Researcher: The target is a DNA-binding protein from the Bacteroidota/Chlorobiota group: MTIEEIQNICQQLRGVTEDIKWENHLCFNVGGKMFLVTAPDSTPATASFKVPDEIFEEVAAKKGFSPAAYLARYKWVYVDNINRLNLEEWQAYIKQSYDLIFAKLPTKIRKEISLNN

The starting binder is a nanobody: QVQLQESGGGLVQPGGSLRLSCAASGFTFSNSIMSWVRQAPGEGREWVSGILPGLDITDYADSVKGRFTIARDNVKNTLYLLMDSLKSDDTAVYYCAKIRYLSPSVSLSNIASWGQGTQVTVSS

A model of the two together, with the target as the first chain:
């Protein structure tokens, strides 16, 4: 897995933007809200993303996973190496995190994102 | 050069309160992840609290949740730790730390810089 492959997955989703937060985190956003945070300059590269409440404890207990610092109360998980997951797994988790964040956006913003493609 | 200078420590009775301060310079404080880390005698480092840039995202270790409050002042480039209901277990050197990554680690790979620390002693 590479950061470029993760970027390519995110680019297939509607209304996605990228920015750099906290000096060295490449973040992916929808409607101004993060759904994926990466640390591309870490060795190895790491990531954090939102999961459903129902699977949070299970996912956070996986090898190389933990509750994300600062974000655990929002059911975000941290993975210590992006190679813990393969391409298909990243596609599924990224889409799931995106959908969770998108569903919480104001209705006007959700409609704008859906219509502009 | 990153500089972090902690102050406000001291001797206090159980149930007492203290406010720690950390004067920061040499980096963009308002865009940095900041934390308090403590180390008791003969023990490893323990993450206490952290704050992301943006005023509403803070986090706390379970051992201090509800008793400690982290705050930052981006005008004065100062990080604070407001400590209430202090217990003997809170006795430690408290360090202000600049954090590299959004990660649960207190390893030296995740602590970009830290100060010399300020002693907090809770004793009856």

What does the site look like?

Modeller: Its loops present target Trp22, Glu23, Tyr70 and Leu71, beside strands bearing Asn24, His25 and Tyr78. All three of the nanobody's binding loops, CDR1 to CDR3, reach it. Numbering is sequential along each chain, not by an antibody scheme. The structures and binding changes are all computed predictions, not measurements.

Researcher: Do Ser32 to His and Ser103 to Met, made together in the binder, strengthen or weaken binding?

Modeller: They are predicted to weaken it. In CDR1, His32 rests against target Glu23 without the hydrogen bond serine makes. In CDR3, Ser103 sits against target Tyr78, whereas methionine only grazes that ring and Ala69. Either loss could be responsible, and neither replacement is kept.

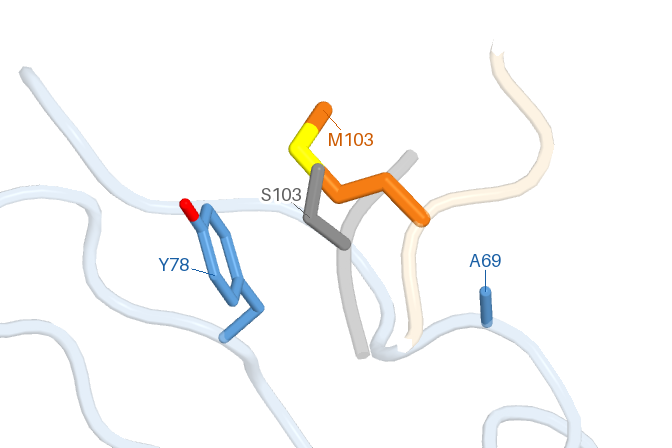
Ser103 to Met near target Ala69 and Tyr78, with the old side chain gray, the new one orange and target residues blue. Here and below, any dashes link polar atoms that lie close in one sampled model; the text goes by what most predictions agree on, which may be fewer bonds.

Researcher: The Leu102 to Ile mutant binds about as well as the parent sequence, our best so far. True or false?

Modeller: False; it is predicted to bind better and becomes the parent sequence. Both versions of this CDR3 residue nestle against target Trp22, His25 and Tyr70, with a backbone hydrogen bond to His25. Binder Tyr101 loses contact with target Asn24. Isoleucine branches closer to the backbone and may fit these rings better, but the contacts don't explain the gain.

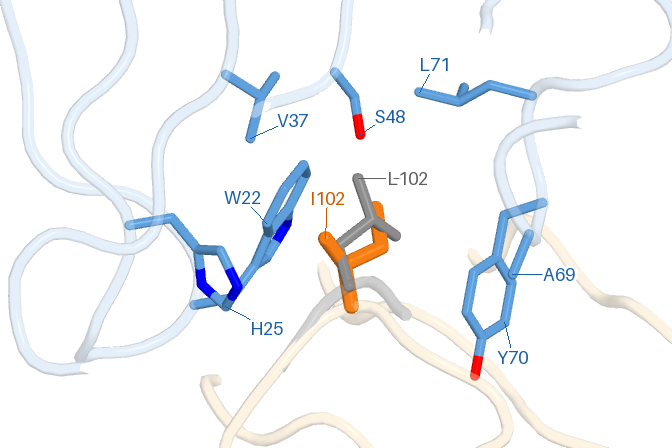
Leu102 to Ile among target Trp22, His25 and Tyr70.

Researcher: Is binding lost with Asp59 to Leu plus Ile102 to Tyr?

Modeller: Yes, predicted binding declines. In CDR2, Leu59 still touches target Tyr70 but cannot reproduce aspartate's hydrogen bond to its backbone. Tyr102 leaves target Tyr70 for Ala68, Ala69 and Tyr78, hydrogen bonding to the Ala69 backbone. Contacts elsewhere rearrange too. The new interactions apparently don't repay the losses, though I can't separate the two replacements.

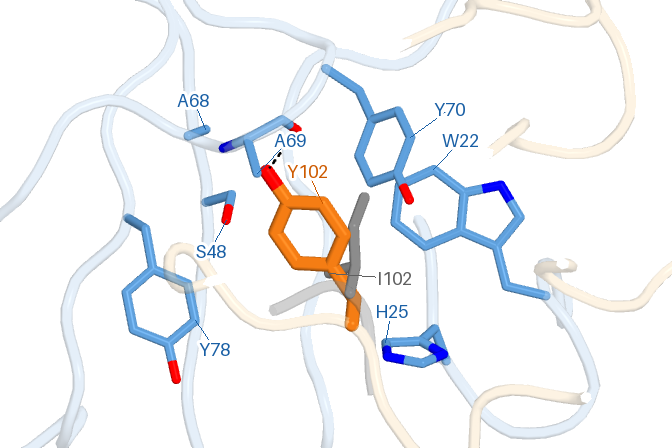
Ile102 to Tyr with target Trp22, His25, Ala69, Tyr70 and Tyr78.

Researcher: Imagine changing only Leu52 to Tyr. How does affinity compare?

Modeller: Predicted affinity is far lower. Leu52, in CDR2, lies against target Trp22 and Tyr70. A larger, rigid ring may not fit there, but the mutant has no reliable placement from which to check.

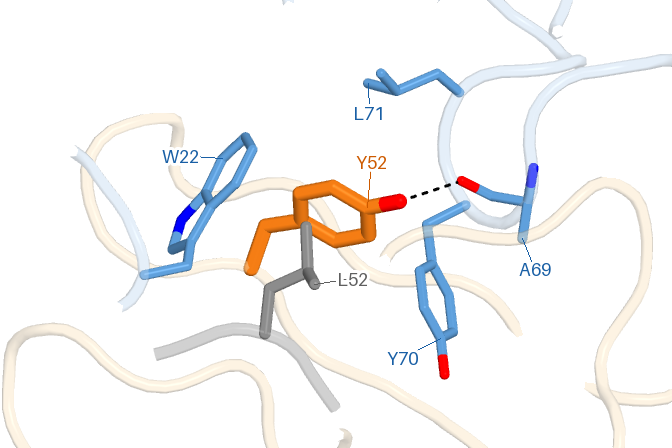
Leu52 to Tyr near target Trp22, Tyr70 and Leu71.

Researcher: Would Pro53 to Gly be preferred over the parent sequence?

Modeller: Yes, it is predicted to bind better, and it carries forward. Proline leans on target Trp22, while glycine makes a backbone hydrogen bond to it. Removing the proline ring frees a backbone NH and loosens CDR2, which may permit that bond. Binder Asn31 also gains a hydrogen bond to the target Trp22 backbone, and binder Tyr101 regains target Asn24, although binder Ser32 loses its bond to target Glu23.

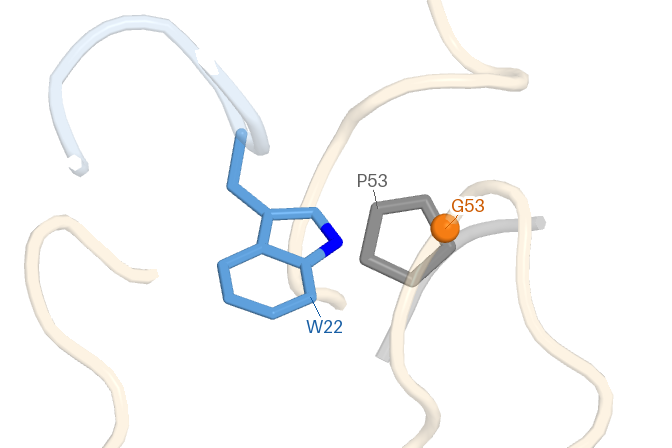
Pro53 to Gly beside target Trp22.

Researcher: What would you expect from Gly53 to Arg with Arg100 to Lys?

Modeller: Expect much weaker binding. Arg53 retains the backbone hydrogen bond to target Trp22. In CDR3, Lys100 loses the backbone bond to target Asn24 and merely brushes it and His25. That loss may matter, as may bulk at binder position 53; this pair cannot distinguish them.

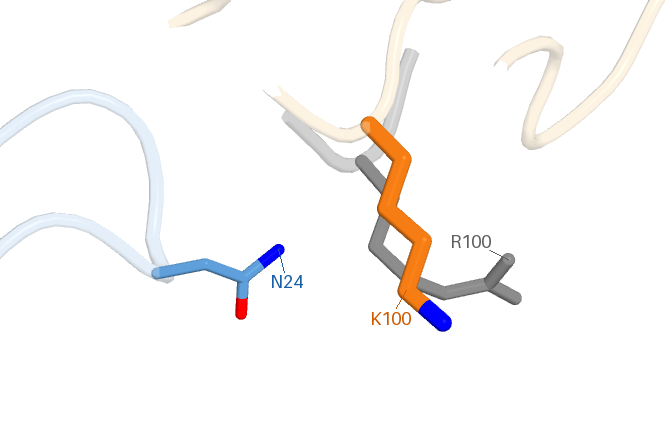
Arg100 to Lys beside target Asn24.

Researcher: Does Ser35 to Tyr with Thr58 to Pro strengthen or weaken binding?

Modeller: It is predicted to weaken it greatly, leaving no trustworthy bound arrangement. In the parent sequence, Ser35 lightly touches target Tyr70, and the Thr58 backbone hydrogen bonds to target Arg73. Tyrosine could crowd the interface, or proline could distort that backbone, but both are conjectures.

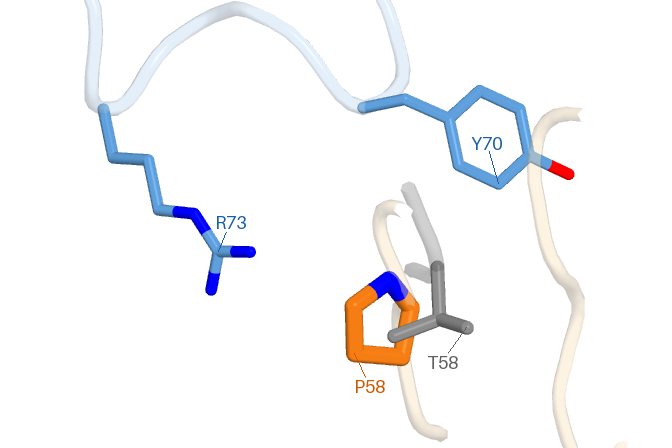
Thr58 to Pro near target Tyr70 and Arg73.

Researcher: Ser103 to Gly leaves binding about equal. True or false?

Modeller: True, as predicted, so the parent sequence stays. Serine now only skims target Ala69 and Tyr70, and glycine skims Ala69 and Tyr78. Binder Ile102 loses its packing against target His25, at no evident net cost. The serine side chain seems to contribute little.

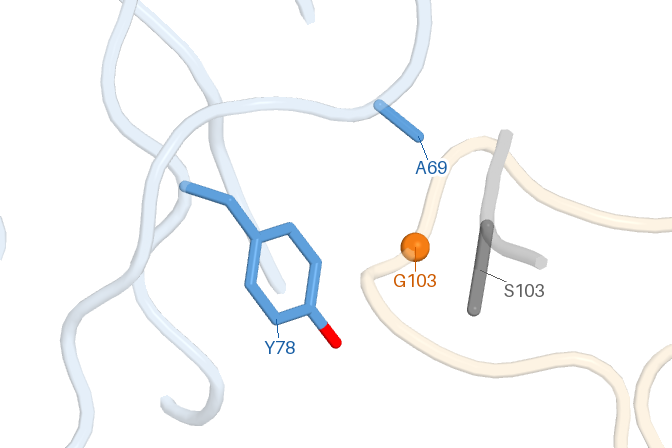
Ser103 to Gly near target Ala69 and Tyr78.

Researcher: Is binding lost with Tyr101 to Ser?

Modeller: Yes, computed binding falls. This CDR3 tyrosine spreads across target Asn24, Ala39 and Ser42, while serine manages only a faint contact with target His25. The broad ring probably covers a surface that a short side chain cannot reach.

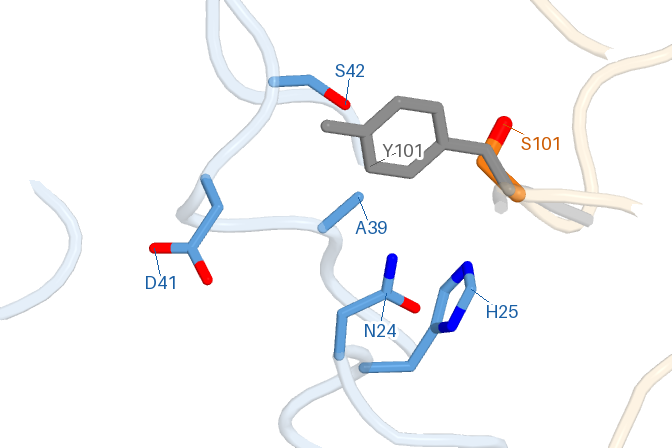
Tyr101 to Ser with target Asn24, His25, Ala39 and Ser42.

Researcher: Suppose the only differences are Gly50 to Phe and Ile51 to Val. How does affinity compare?

Modeller: It is predicted to be far lower. Both original CDR2 residues sit at the fringe of target Tyr70, and the mutant cannot be placed with confidence. Adding a ring where there is no side chain could cause crowding, though the valine's effect isn't isolated.

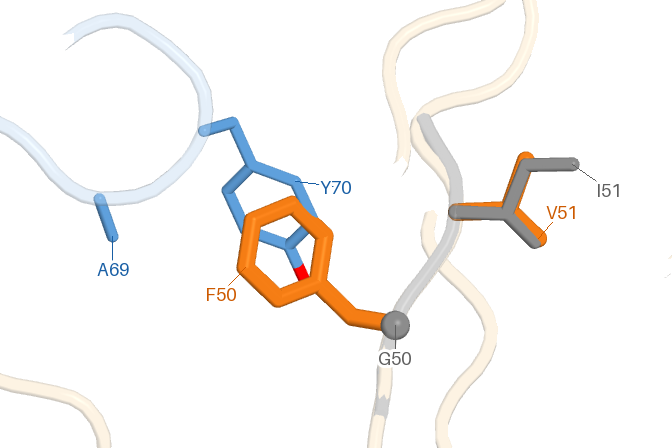
Gly50 to Phe and Ile51 to Val, with the mutant laid onto the earlier design's pose near target Ala69 and Tyr70.

Researcher: Would Ser32 to Tyr be preferred for engaging the target?

Modeller: No, the parent sequence is predicted to bind far better. Serine here just grazes target Trp22. Tyrosine presses against target Glu23, and binder Asn31 loses its hydrogen bond to the target Trp22 backbone. Bulk may push this part of CDR1 out of place, which would also fit the earlier histidine mutant.

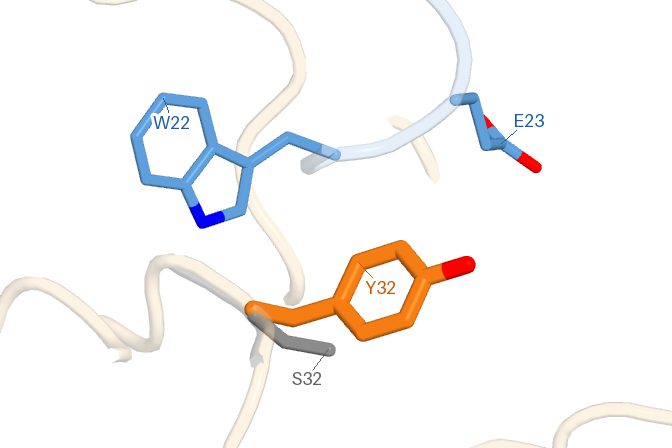
Ser32 to Tyr near target Trp22 and Glu23, with the old binder laid onto the new pose.

Researcher: What should I expect from Ile102 to Ser?

Modeller: Expect much weaker binding. Isoleucine touches target Trp22, His25 and Tyr70, whereas serine holds no lasting contact. The binder shifts, picking up contacts with target Lys21 and Leu71, but its Ile57 loses packing and its Asp59 a hydrogen bond, both with target Tyr70. A hydrophobic side chain here seems to anchor the wider interface.

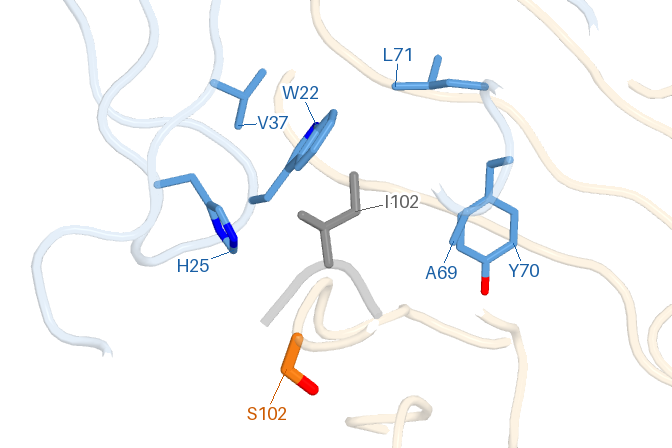
Ile102 to Ser among target Trp22, His25, Tyr70 and Leu71.

Researcher: Does combining Ser103 to Gly with Ser105 to Pro strengthen or weaken binding?

Modeller: It is predicted to strengthen it, and both are kept. Gly103 turns a glancing contact with target Ala69 into a hydrogen bond between backbones. Pro105 brushes target Ser66, where serine has no stable contact. Binder Ile57 gains target Tyr74, while binder Ile102 loses target Tyr70. Since Gly103 alone is neutral, proline makes the difference, by itself or with glycine, perhaps by shaping CDR3 for that bond.

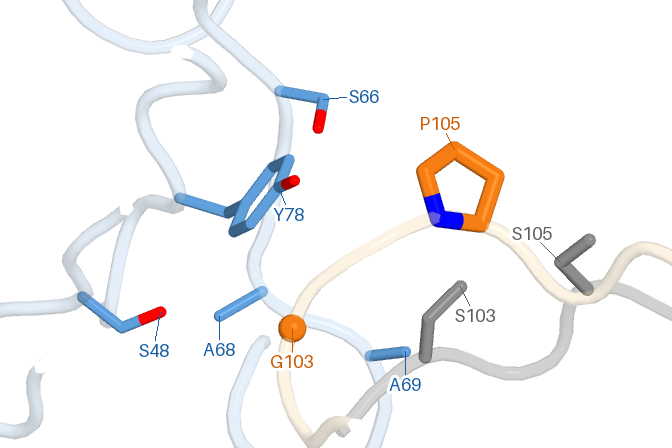
Ser103 to Gly and Ser105 to Pro near target Ser66, Ala69 and Tyr78, with the old binder laid onto the new pose.

Researcher: Ile99 to Val with Val106 to Gly binds about like the parent sequence. True or false?

Modeller: False; modelled binding improves, and both carry forward. Binder position 99 still only grazes target Tyr70, and 106 still has no steady contact. Elsewhere, binder Leu52, Ile102 and Pro105 gain packing against target Leu71, Tyr70 and Pro67, respectively. Binder Ser35 loses a hydrogen bond to target Tyr70, and Ile102 loses packing against target His25 and Leu71. Smaller residues may let CDR3 settle differently, but neither earns separate credit.

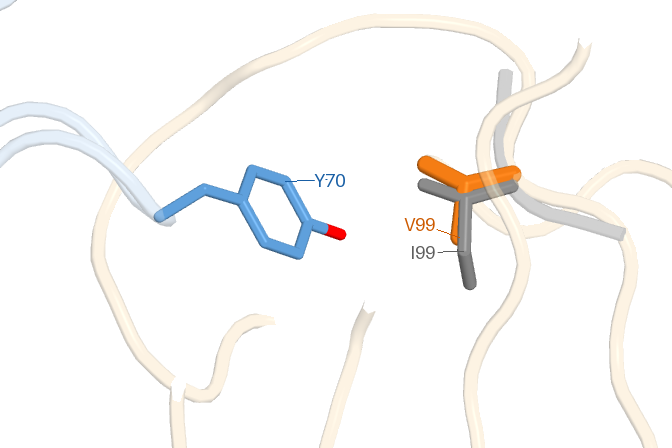
Ile99 to Val beside target Tyr70.

Researcher: Is binding lost with Arg100 to Leu?

Modeller: No, it is predicted to be preserved, though without a gain the parent sequence stays. Both residues hydrogen bond to target Asn24 through the backbone, so the positive charge appears dispensable. The earlier Lys100 mutant differs in losing that bond and also carrying Arg53.

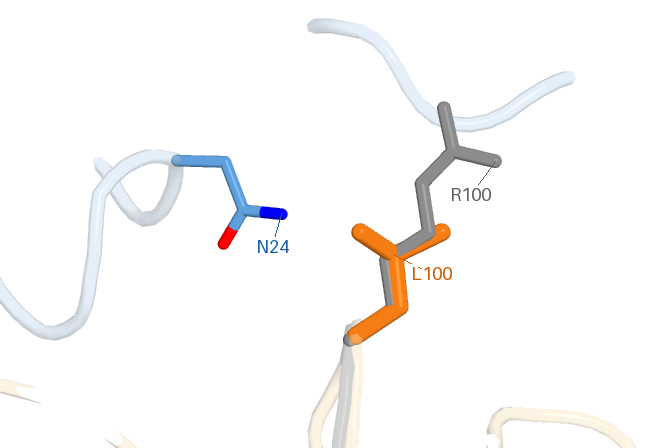
Arg100 to Leu beside target Asn24.

Researcher: Imagine changing only Val99 to Arg. How does affinity compare?

Modeller: Predicted affinity is far lower. Arginine lies against target Tyr70, which valine scarcely reaches, and binder Ile102 loses its contact with that ring. The long, charged side chain may displace a more useful hydrophobic contact.

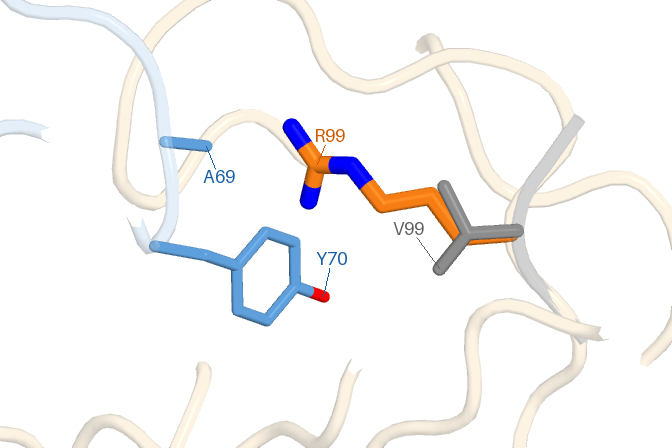
Val99 to Arg near target Ala69 and Tyr70.

Researcher: Which design is best overall?

Modeller: The one carrying Pro53 to Gly, Ile99 to Val, Leu102 to Ile, Ser103 to Gly, Ser105 to Pro and Val106 to Gly. It is predicted to bind far better than the start, with a confidently modelled interface: QVQLQESGGGLVQPGGSLRLSCAASGFTFSNSIMSWVRQAPGEGREWVSGILGGLDITDYADSVKGRFTIARDNVKNTLYLLMDSLKSDDTAVYYCAKVRYIGPPGSLSNIASWGQGTQVTVSS

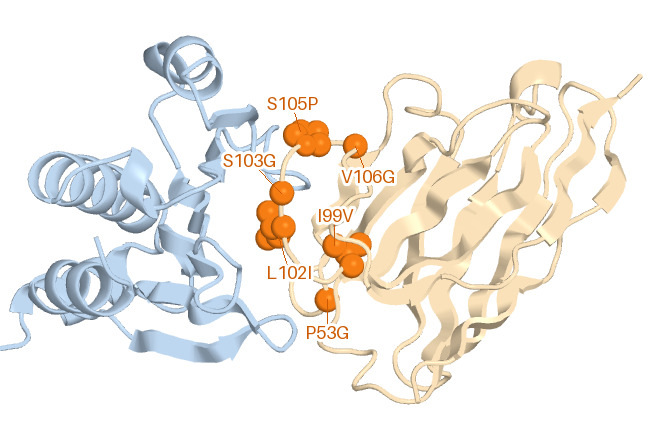
The final complex, with the target pale blue, the binder pale orange and side chains that differ from the start as orange spheres.

Researcher: What does this target want from a binder?

Modeller: The predictions favor aliphatic side chains around target Trp22 and Tyr70, supplied by binder Ile33, Leu52, Leu55, Ile57 and Ile102. They also favor a broad ring at binder 101, covering target Asn24, Ala39 and Ser42. Alongside these, binder Asp59 hydrogen bonds to the target Tyr70 backbone, and binder Lys98 forms a salt bridge with target Glu23.

Loop shape appears to matter too. Binder positions 53, 58, 100, 102 and 103 hydrogen bond through their backbones, with glycine favored at 53 and, alongside Pro105, at 103. Binder Pro104 and Pro105 meet target Tyr78 and Pro67.

In the binder, the predictions argue against serine at 101 or 102, tyrosine at 32 or 52, and arginine at 99. Large residues at 35, 50 and 53 are also suspect, though that evidence comes only from paired replacements.